# Minibinder mutations against UPF0102 protein A2Z77_06675

The target is the bacterial UPF0102 protein A2Z77_06675.

Target sequence: MNRQEVGKLGEKLAQKFLKKRGYRIRETGFRCRHGEIDIIAQKKDCLVFVEVRTKSNLNFGTPEESITQAKKEKLIASALTYTTTHQDLPSLWRIDVVAIELDDKGKTKRIELIENAVEQVSRSDC

Starting binder sequence: NEALIKRLKQLAQAYNMFQEFVVSTKERLVELKAMEKRLEERVRETGSEEDIQRLEDTREWIEDSKEDIIYLKEVRELALTLYKEVYAEYMAQ

Computed backbone of the complex, before any changes:
């Protein structure tokens, strides 16, 4: 399975996984100048920006270990861009990570949800 | 009214967060440039492919950081512009 196919599969798996956990998908593939957000969802009165990490391209370590400080800041900046340019949103928001590990055949070994994976000092509290 | 006040608070918070990211990204850029200088010296001394790759990666991160600063300033100013518009609407009531 190539890189694009792995990424598409990971995003579909993440959406299904999140729906089972009470998330409502609002948008996917949001892009701005700072980067992109894979999934924008809502759980009750909380807006949730979701980063999907899938072990692919022989990356070293687990999917969640690939999040650097610079990537975290780009995710926060993208989330703030979204909330700045949109209205009628829940007042609270957070960033979650869905970590997906696939085997050599592309079958799911693990899906893990990490809520508040990017803690921001100010107003994350969902 | 309460909707406008809530929007003003959101925009002020966004402005402050973007500004903090400008500052932190500039600080990180200073550190990256110091790392670049050390890697340039190591590449001159060793010529190793590992150090050359690290130098290329560091230079890419430097350029990414410069672009980030530009974009962060742009959305910071957008937040300020929107704040002024909402404030004018609030004062007109």
């Amino acid at each position: 399975m190539n890189r694009q196919e792995v990424g598409k599969l990971g995003e579909k798996l993440a959406q299904k996984f999140l729906k089972k956990r009470g998330y409502r998908i609002r948008e996917t593939g949001f892009r701005c100048r700072h980067g992109e957000i894979d999934i924008i969802a809502q759980k009750k009165d909380c807006l949730v920006f979701v980063e999907v990490r899938t072990k692919s391209n022989l990356n070293f370590g687990t999917p969640e270990e690939s999040i650097t400080q610079a990537k975290k800041e780009k995710l926060i900046a993208s989330a703030l861009t979204y909330t700045t340019t949109h209205q009628d949103l829940p007042s609270l928001w957070r960033i979650d990570v869905v970590a997906i590990e696939l085997d050599d055949k592309g079958k799911t070994k693990r899906i893990e949800l990490i809520e508040n994976a990017v803690e921001q000092v100010s107003r994350s509290d969902c | 009214n309460e909707a406008l006040i809530k929007r003003l608070k959101q925009l002020a918070q966004a402005y402050n967060m973007f500004q903090e990211f400008v500052v932190s990204t500039k600080e990180r850029l200073v550190e990256l440039k110091a790392m670049e200088k050390r890697l340039e010296e190591r590449v001159r001394e060793t010529g190793s492919e590992e150090d050359i790759q690290r130098l290329e990666d560091t230079r890419e991160w430097i350029e990414d950081s410069k672009e980030d600063i530009i974009y962060l300033k742009e959305v910071r100013e957008l937040a300020l512009t929107l704040y002024k518009e909402v404030y004018a609407e609030y004062m007109a009531q």

Every structure and binding outcome here is computed, not measured.

## Trial 1: Val75 to Leu

Val75, on the binder's second helix, grazes target His34 and Thr81. Is leucine here favourable or unfavourable for binding?

Result: Neither; the prediction looks neutral, so valine stays. Leu75 rests against Thr81 and binder Glu67 gains a salt bridge to target Arg33, with no evident net benefit.

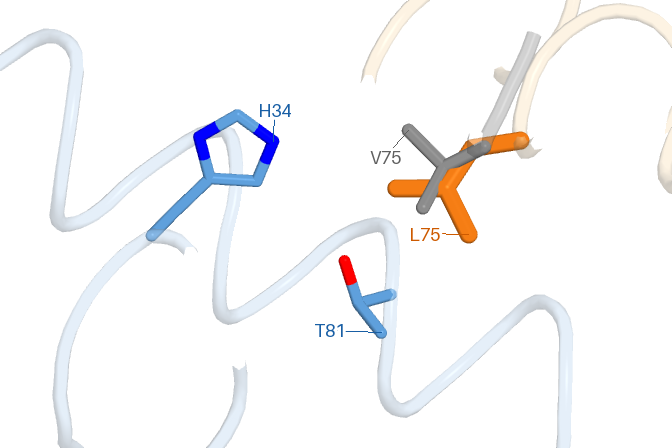
Val75 to Leu near target His34 and Thr81, with the old side chain gray, the new one orange and target residues blue. In every panel, a dashed line is a polar contact in that particular model; some don't hold up in repeat predictions, and the text doesn't count them.

## Trial 2: Phe21 to Leu

Phe21, on the binder's first helix, lies against target Ile76 and Ala77. Does leucine improve or worsen binding?

Result: It greatly improves predicted binding, and this becomes the working design. Leu21 sits against target Glu73 and Ala77. Binder Arg28 now meets target Ala70, and binder Asp64 forms a salt bridge with target Lys74. The smaller side chain may let the binder settle closer to this target helix.

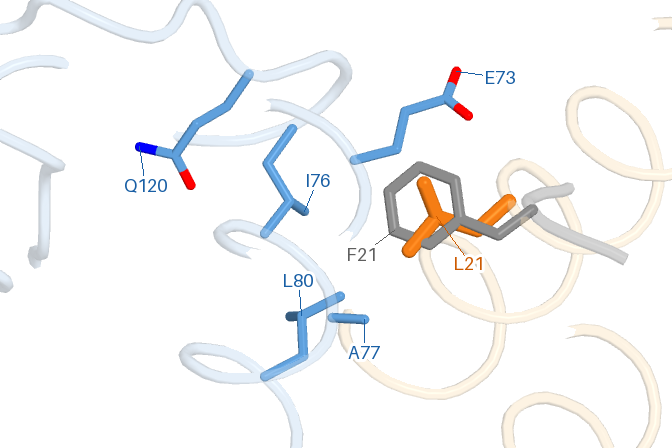
Phe21 to Leu, with target Glu73, Ile76, Ala77 and Leu80.

## Trial 3: Leu11 to Tyr

Leu11, on the binder's first helix, just brushes target Thr84. Is there any binding penalty from tyrosine?

Result: Yes, a large predicted penalty, so leucine stays. Tyr11 lies against target Leu80 and the binder docks differently, perhaps to accommodate the bulky ring.

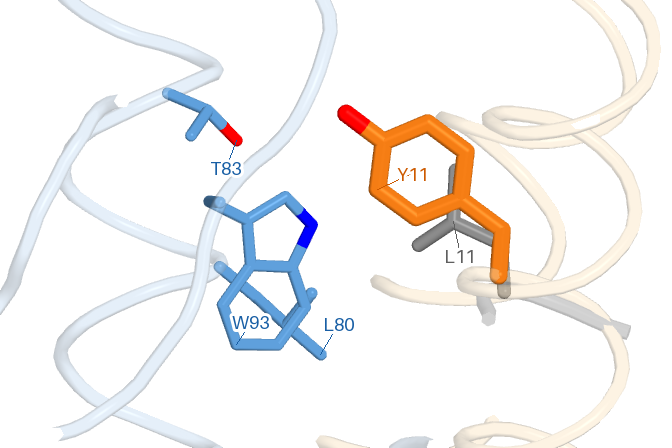
Leu11 to Tyr, with target Leu80, Thr83 and Trp93.

## Trial 4: Asp64 to Gln

Asp64, on the binder's second helix, pairs with target Lys74. Does glutamine make the binder bind better?

Result: No, it is predicted to bind far worse, and aspartate stays. No reliable docking emerges, plausibly because a neutral amide cannot replace the salt bridge.

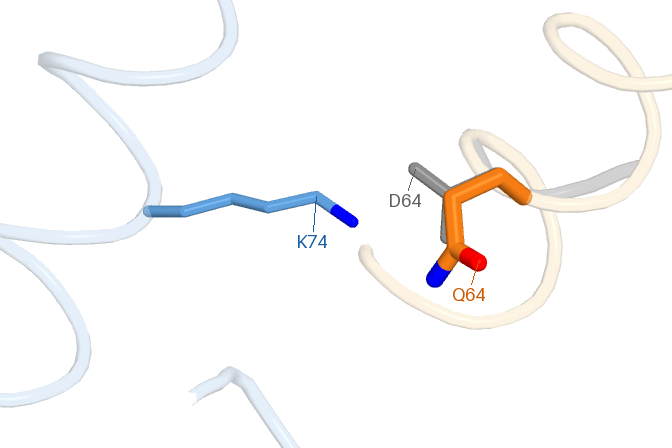
Asp64 to Gln, with target Lys74.

## Trial 5: Arg7 to Thr

Arg7, on the binder's first helix, hydrogen-bonds to the backbone of target Thr83 and Thr84. Is threonine likely to reinforce the interaction?

Result: No, it is expected to undermine it severely, so arginine stays. The binder's placement becomes uncertain. Threonine is probably too short to reach those backbone oxygens.

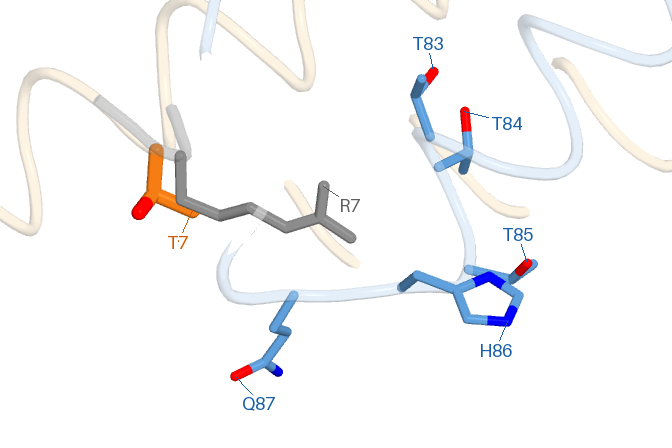
Arg7 to Thr, with target Thr83, Thr84 and His86.

## Trial 6: Leu21 to Asn

Binder Leu21 rests against target Glu73 and Ala77. What is the impact of asparagine on binding?

Result: Strongly negative, by prediction, and leucine is retained. Asn21 hydrogen-bonds to Glu73, but the binder sits differently. A polar contact seems a poor substitute for compact hydrophobic packing here.

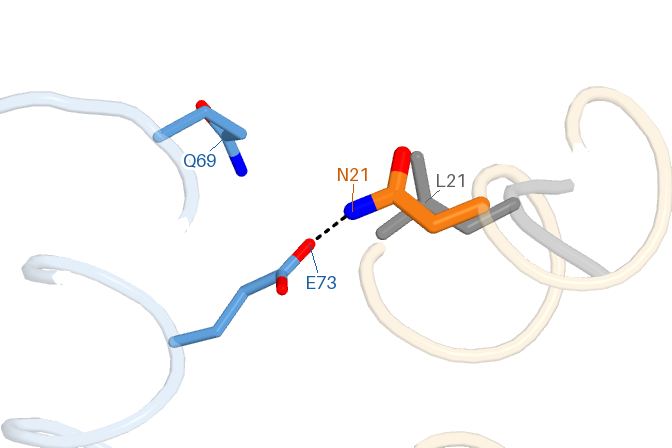
Leu21 to Asn, with target Gln69 and Glu73.

## Trial 7: Tyr71 to His

Tyr71, on the binder's second helix, leans on Arg33 in a target loop. Is histidine favourable or unfavourable?

Result: Highly unfavourable in the prediction, so tyrosine stays. The variant has no convincing bound position. Histidine's smaller, more polar ring may give the arginine a poorer surface to lie on.

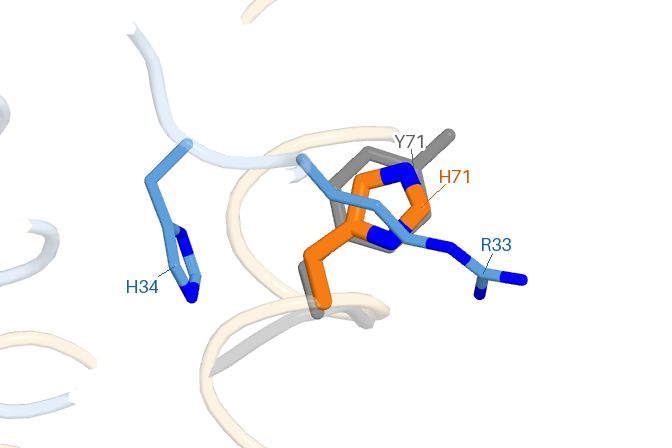
Tyr71 to His, with target Arg33 and His34.

## Trial 8: Gln13 to Arg

Gln13, on the binder's first helix, hydrogen-bonds to the backbone of target Ser122. Does arginine improve or worsen binding?

Result: It sharply worsens predicted binding, and glutamine stays. The complex cannot be modelled with confidence. A long, positive side chain may be unwelcome near target Arg123.

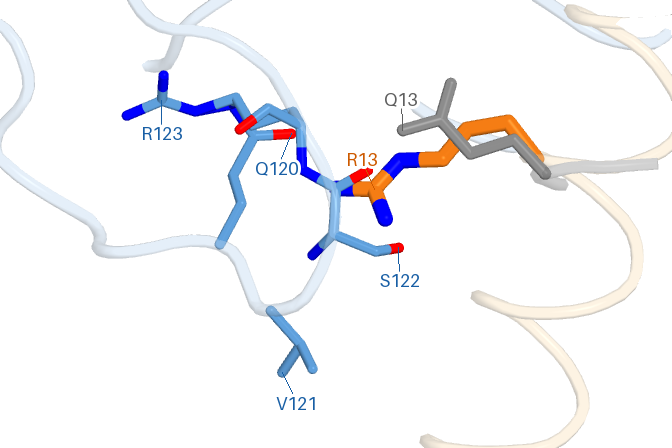
Gln13 to Arg, with target Val121, Ser122 and Arg123.

## Trial 9: Val75 to Lys

Binder Val75 still makes only glancing contact with target His34 and Thr81. Any binding penalty from lysine?

Result: Yes, a heavy computed penalty, so the mutation is dropped. No dependable binding arrangement appears, possibly because nearby target Arg33 repels the added positive charge.

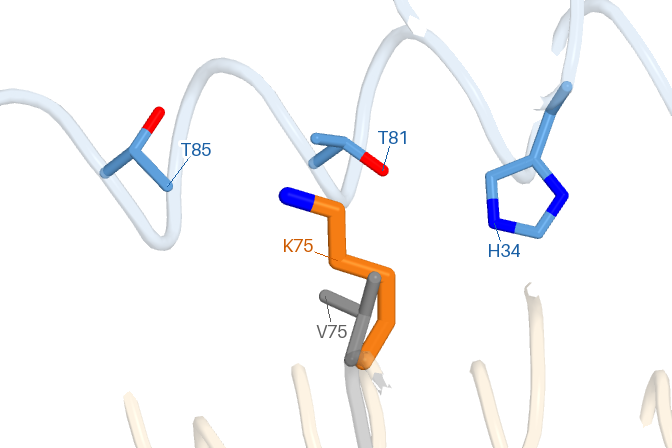
Val75 to Lys, with target His34, Thr81 and Thr85.

## Trial 10: Asp68 to Ser

Asp68, on the binder's second helix, forms a salt bridge with target Lys74. Does serine make the binder bind better?

Result: Yes, predicted binding goes up, and Ser68 joins the working design. It only skims Lys74. Binder Tyr71 gains a hydrogen bond to target Thr81, while binder Leu72 loses its packing against target His34. With binder Asp64 already pairing with Lys74, a second acid may be dispensable, though the contacts do not clearly explain the gain.

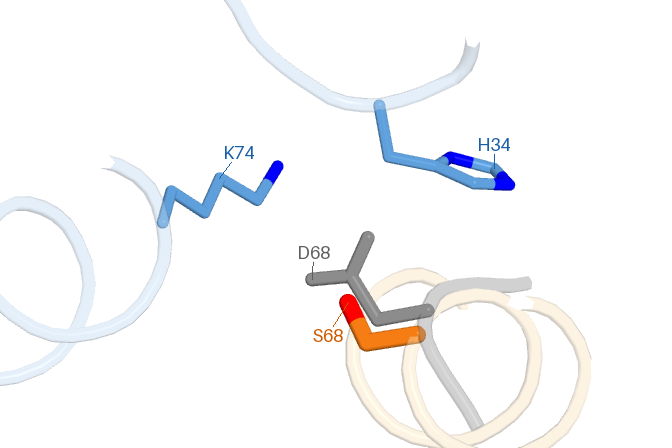
Asp68 to Ser, with target His34 and Lys74.

## Trial 11: Arg7 to Lys

Binder Arg7 now hydrogen-bonds to the backbone of target Thr83, Thr84 and His86. Is lysine likely to reinforce the interaction?

Result: No, it is predicted to undermine it, so arginine stays. Lys7 finds no lasting partner. Binder Leu72 regains target His34, but binder Lys6, Tyr71 and Leu78 lose contacts with target Ser91, Thr81 and Thr84, respectively. Charge alone seems insufficient: arginine's branched tip can bridge several backbone oxygens.

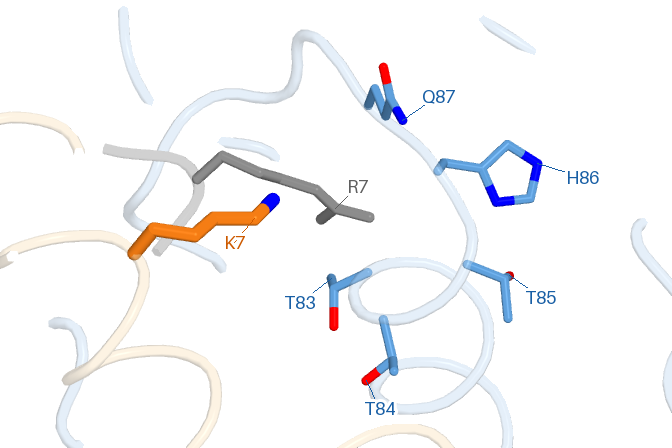
Arg7 to Lys, with target Thr83, Thr84 and His86.

## Trial 12: Phe18 to Leu

Phe18, on the binder's first helix, presses against target Leu80. How does leucine affect binding?

Result: Negligibly, by prediction, and phenylalanine stays. Leu18 also covers Leu80, suggesting that either hydrophobic side chain serves. Binder Ser24 and Asp64 lose their respective links to target Glu73 and Lys74 without an evident net cost.

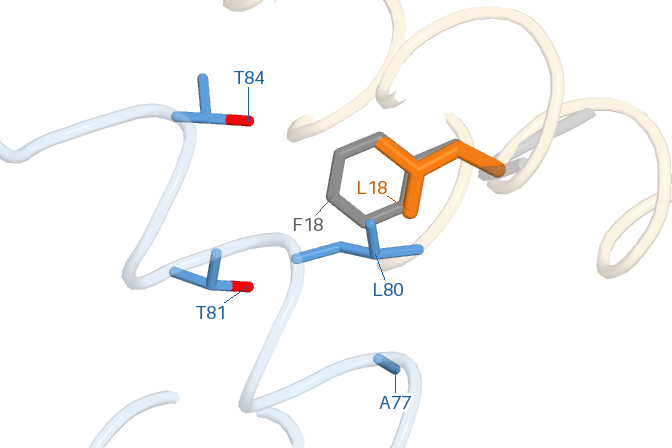
Phe18 to Leu, with target Ala77, Leu80, Thr81 and Thr84.

## Trial 13: Val75 to Asp

Binder Val75 now only grazes target Thr81. Is aspartate favourable or unfavourable?

Result: Favourable for predicted binding, and Asp75 enters the working design. It forms a salt bridge with target Arg33 and a hydrogen bond with target His34. Charge complementarity would explain why aspartate helps where leucine is neutral and lysine harmful.

Elsewhere, binder Ser68 hydrogen-bonds to target Lys74, and binder Leu72 returns to His34. Binder Tyr71 gives up His34 and Thr81, and binder Leu78 leaves target Thr84.

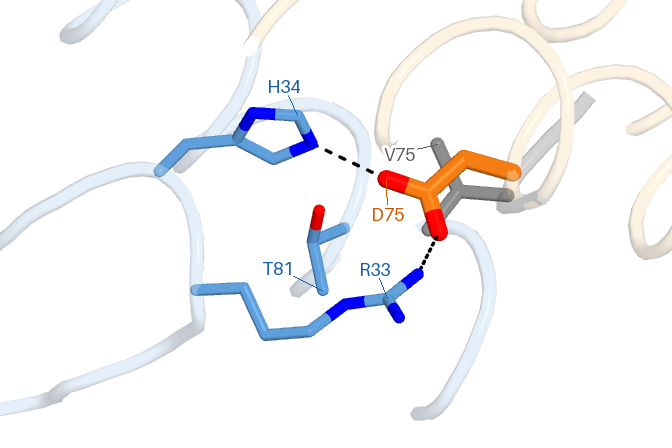
Val75 to Asp, with target Arg33, His34 and Thr81.

## Trial 14: Leu11 to Tyr

Binder Leu11 still brushes target Thr84, but the working design now carries Ser68 and Asp75. Any binding penalty from tyrosine in this setting?

Result: None predicted, and no bonus either, so leucine stays. Tyr11 settles against Thr84, while binder Arg7 loses its backbone bonds to target Thr83 and Thr84, perhaps an even trade. The contrast with trial 3 suggests that this mutation's effect depends on the rest of the interface.

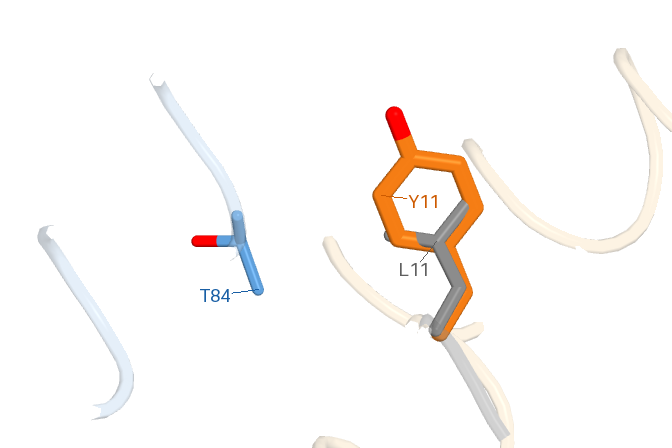
Leu11 to Tyr, with target Thr84.

## Trial 15: Glu20 to Gln

Glu20, on the binder's first helix, has no consistent target partner. Does glutamine make the binder bind better?

Result: No, predicted binding stays about the same, and glutamate is kept. Gln20 finds no partner either, so this charge probably matters little.

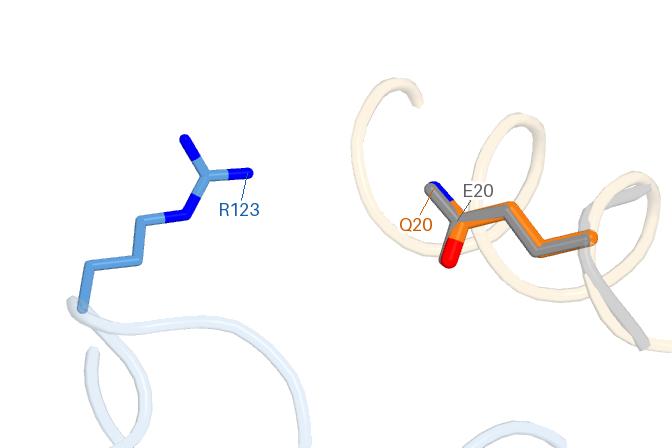
Glu20 to Gln, with target Arg123.

## Trial 16: Gln13 to Ser

Binder Gln13 now lightly touches target Trp93 and Arg123. Is serine likely to reinforce the interaction?

Result: No, it is expected to leave it as is, so glutamine stays. Ser13 makes no persistent contact. Glutamine seems to contribute little here, hinting that arginine's earlier penalty comes from added bulk or charge.

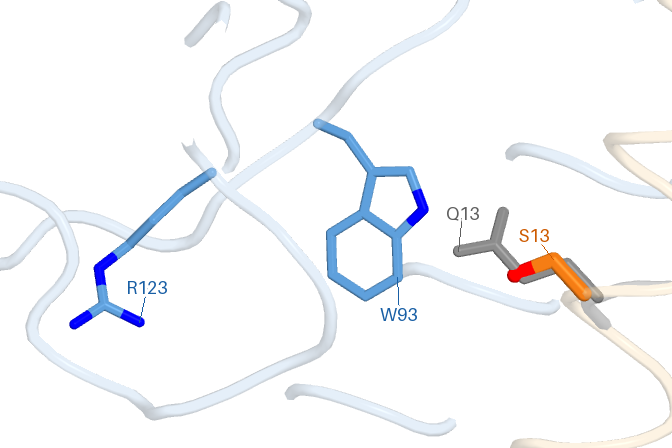
Gln13 to Ser, with target Trp93 and Arg123.

## Trial 17: Thr25 to Val

Thr25, on the binder's first helix, only just reaches target Glu73. What is the impact of valine on binding?

Result: Negligible in the prediction, and threonine stays. The similarly sized Val25 makes the same faint contact, so the hydroxyl appears unimportant.

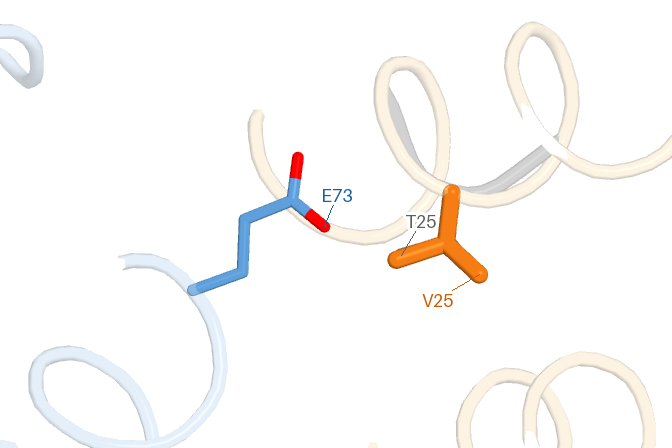
Thr25 to Val, with target Glu73.

## The final design

The best design carries Phe21 to Leu, Asp68 to Ser and Val75 to Asp. Its predicted binding is far better than the starting binder's, and its interface is modelled with confidence.

Final sequence: NEALIKRLKQLAQAYNMFQELVVSTKERLVELKAMEKRLEERVRETGSEEDIQRLEDTREWIEDSKESIIYLKEDRELALTLYKEVYAEYMAQ

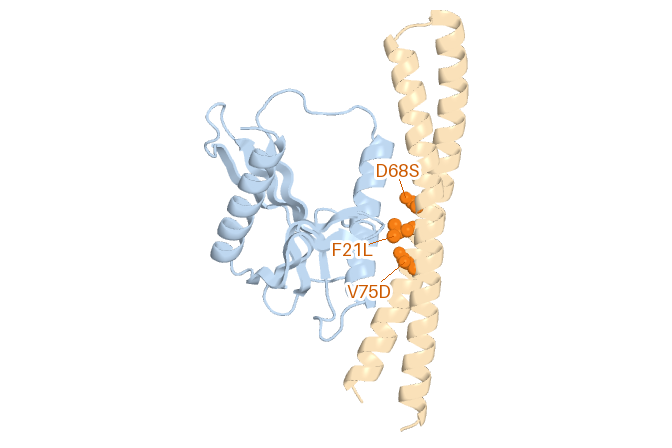
The final complex, with the target pale blue, the binder pale orange and side chains that differ from the start as orange spheres.

## What this target wants from a binder

On the binder's first helix, the predictions favour arginine at position 7 to bond with the target backbone at Thr83 and Thr84, hydrophobic residues at 17 and 18 over target Leu80, and a compact leucine at 21 against target Glu73 and Ala77. Binder Ser24 and Arg28 add polar links to Glu73, though they and Met17 are untested by mutation.

On the second helix, they favour acids facing the target's positive charges: binder Asp64 opposite Lys74, with a small, neutral Ser68 alongside, and binder Asp75 opposite Arg33 and His34. Binder Tyr71, Leu72 and Glu74 also hold that target loop.

The predictions argue against threonine or lysine at binder position 7, arginine at 13, phenylalanine or asparagine at 21, glutamine at 64, histidine at 71 and lysine at 75. Tyrosine at 11 is neutral at best.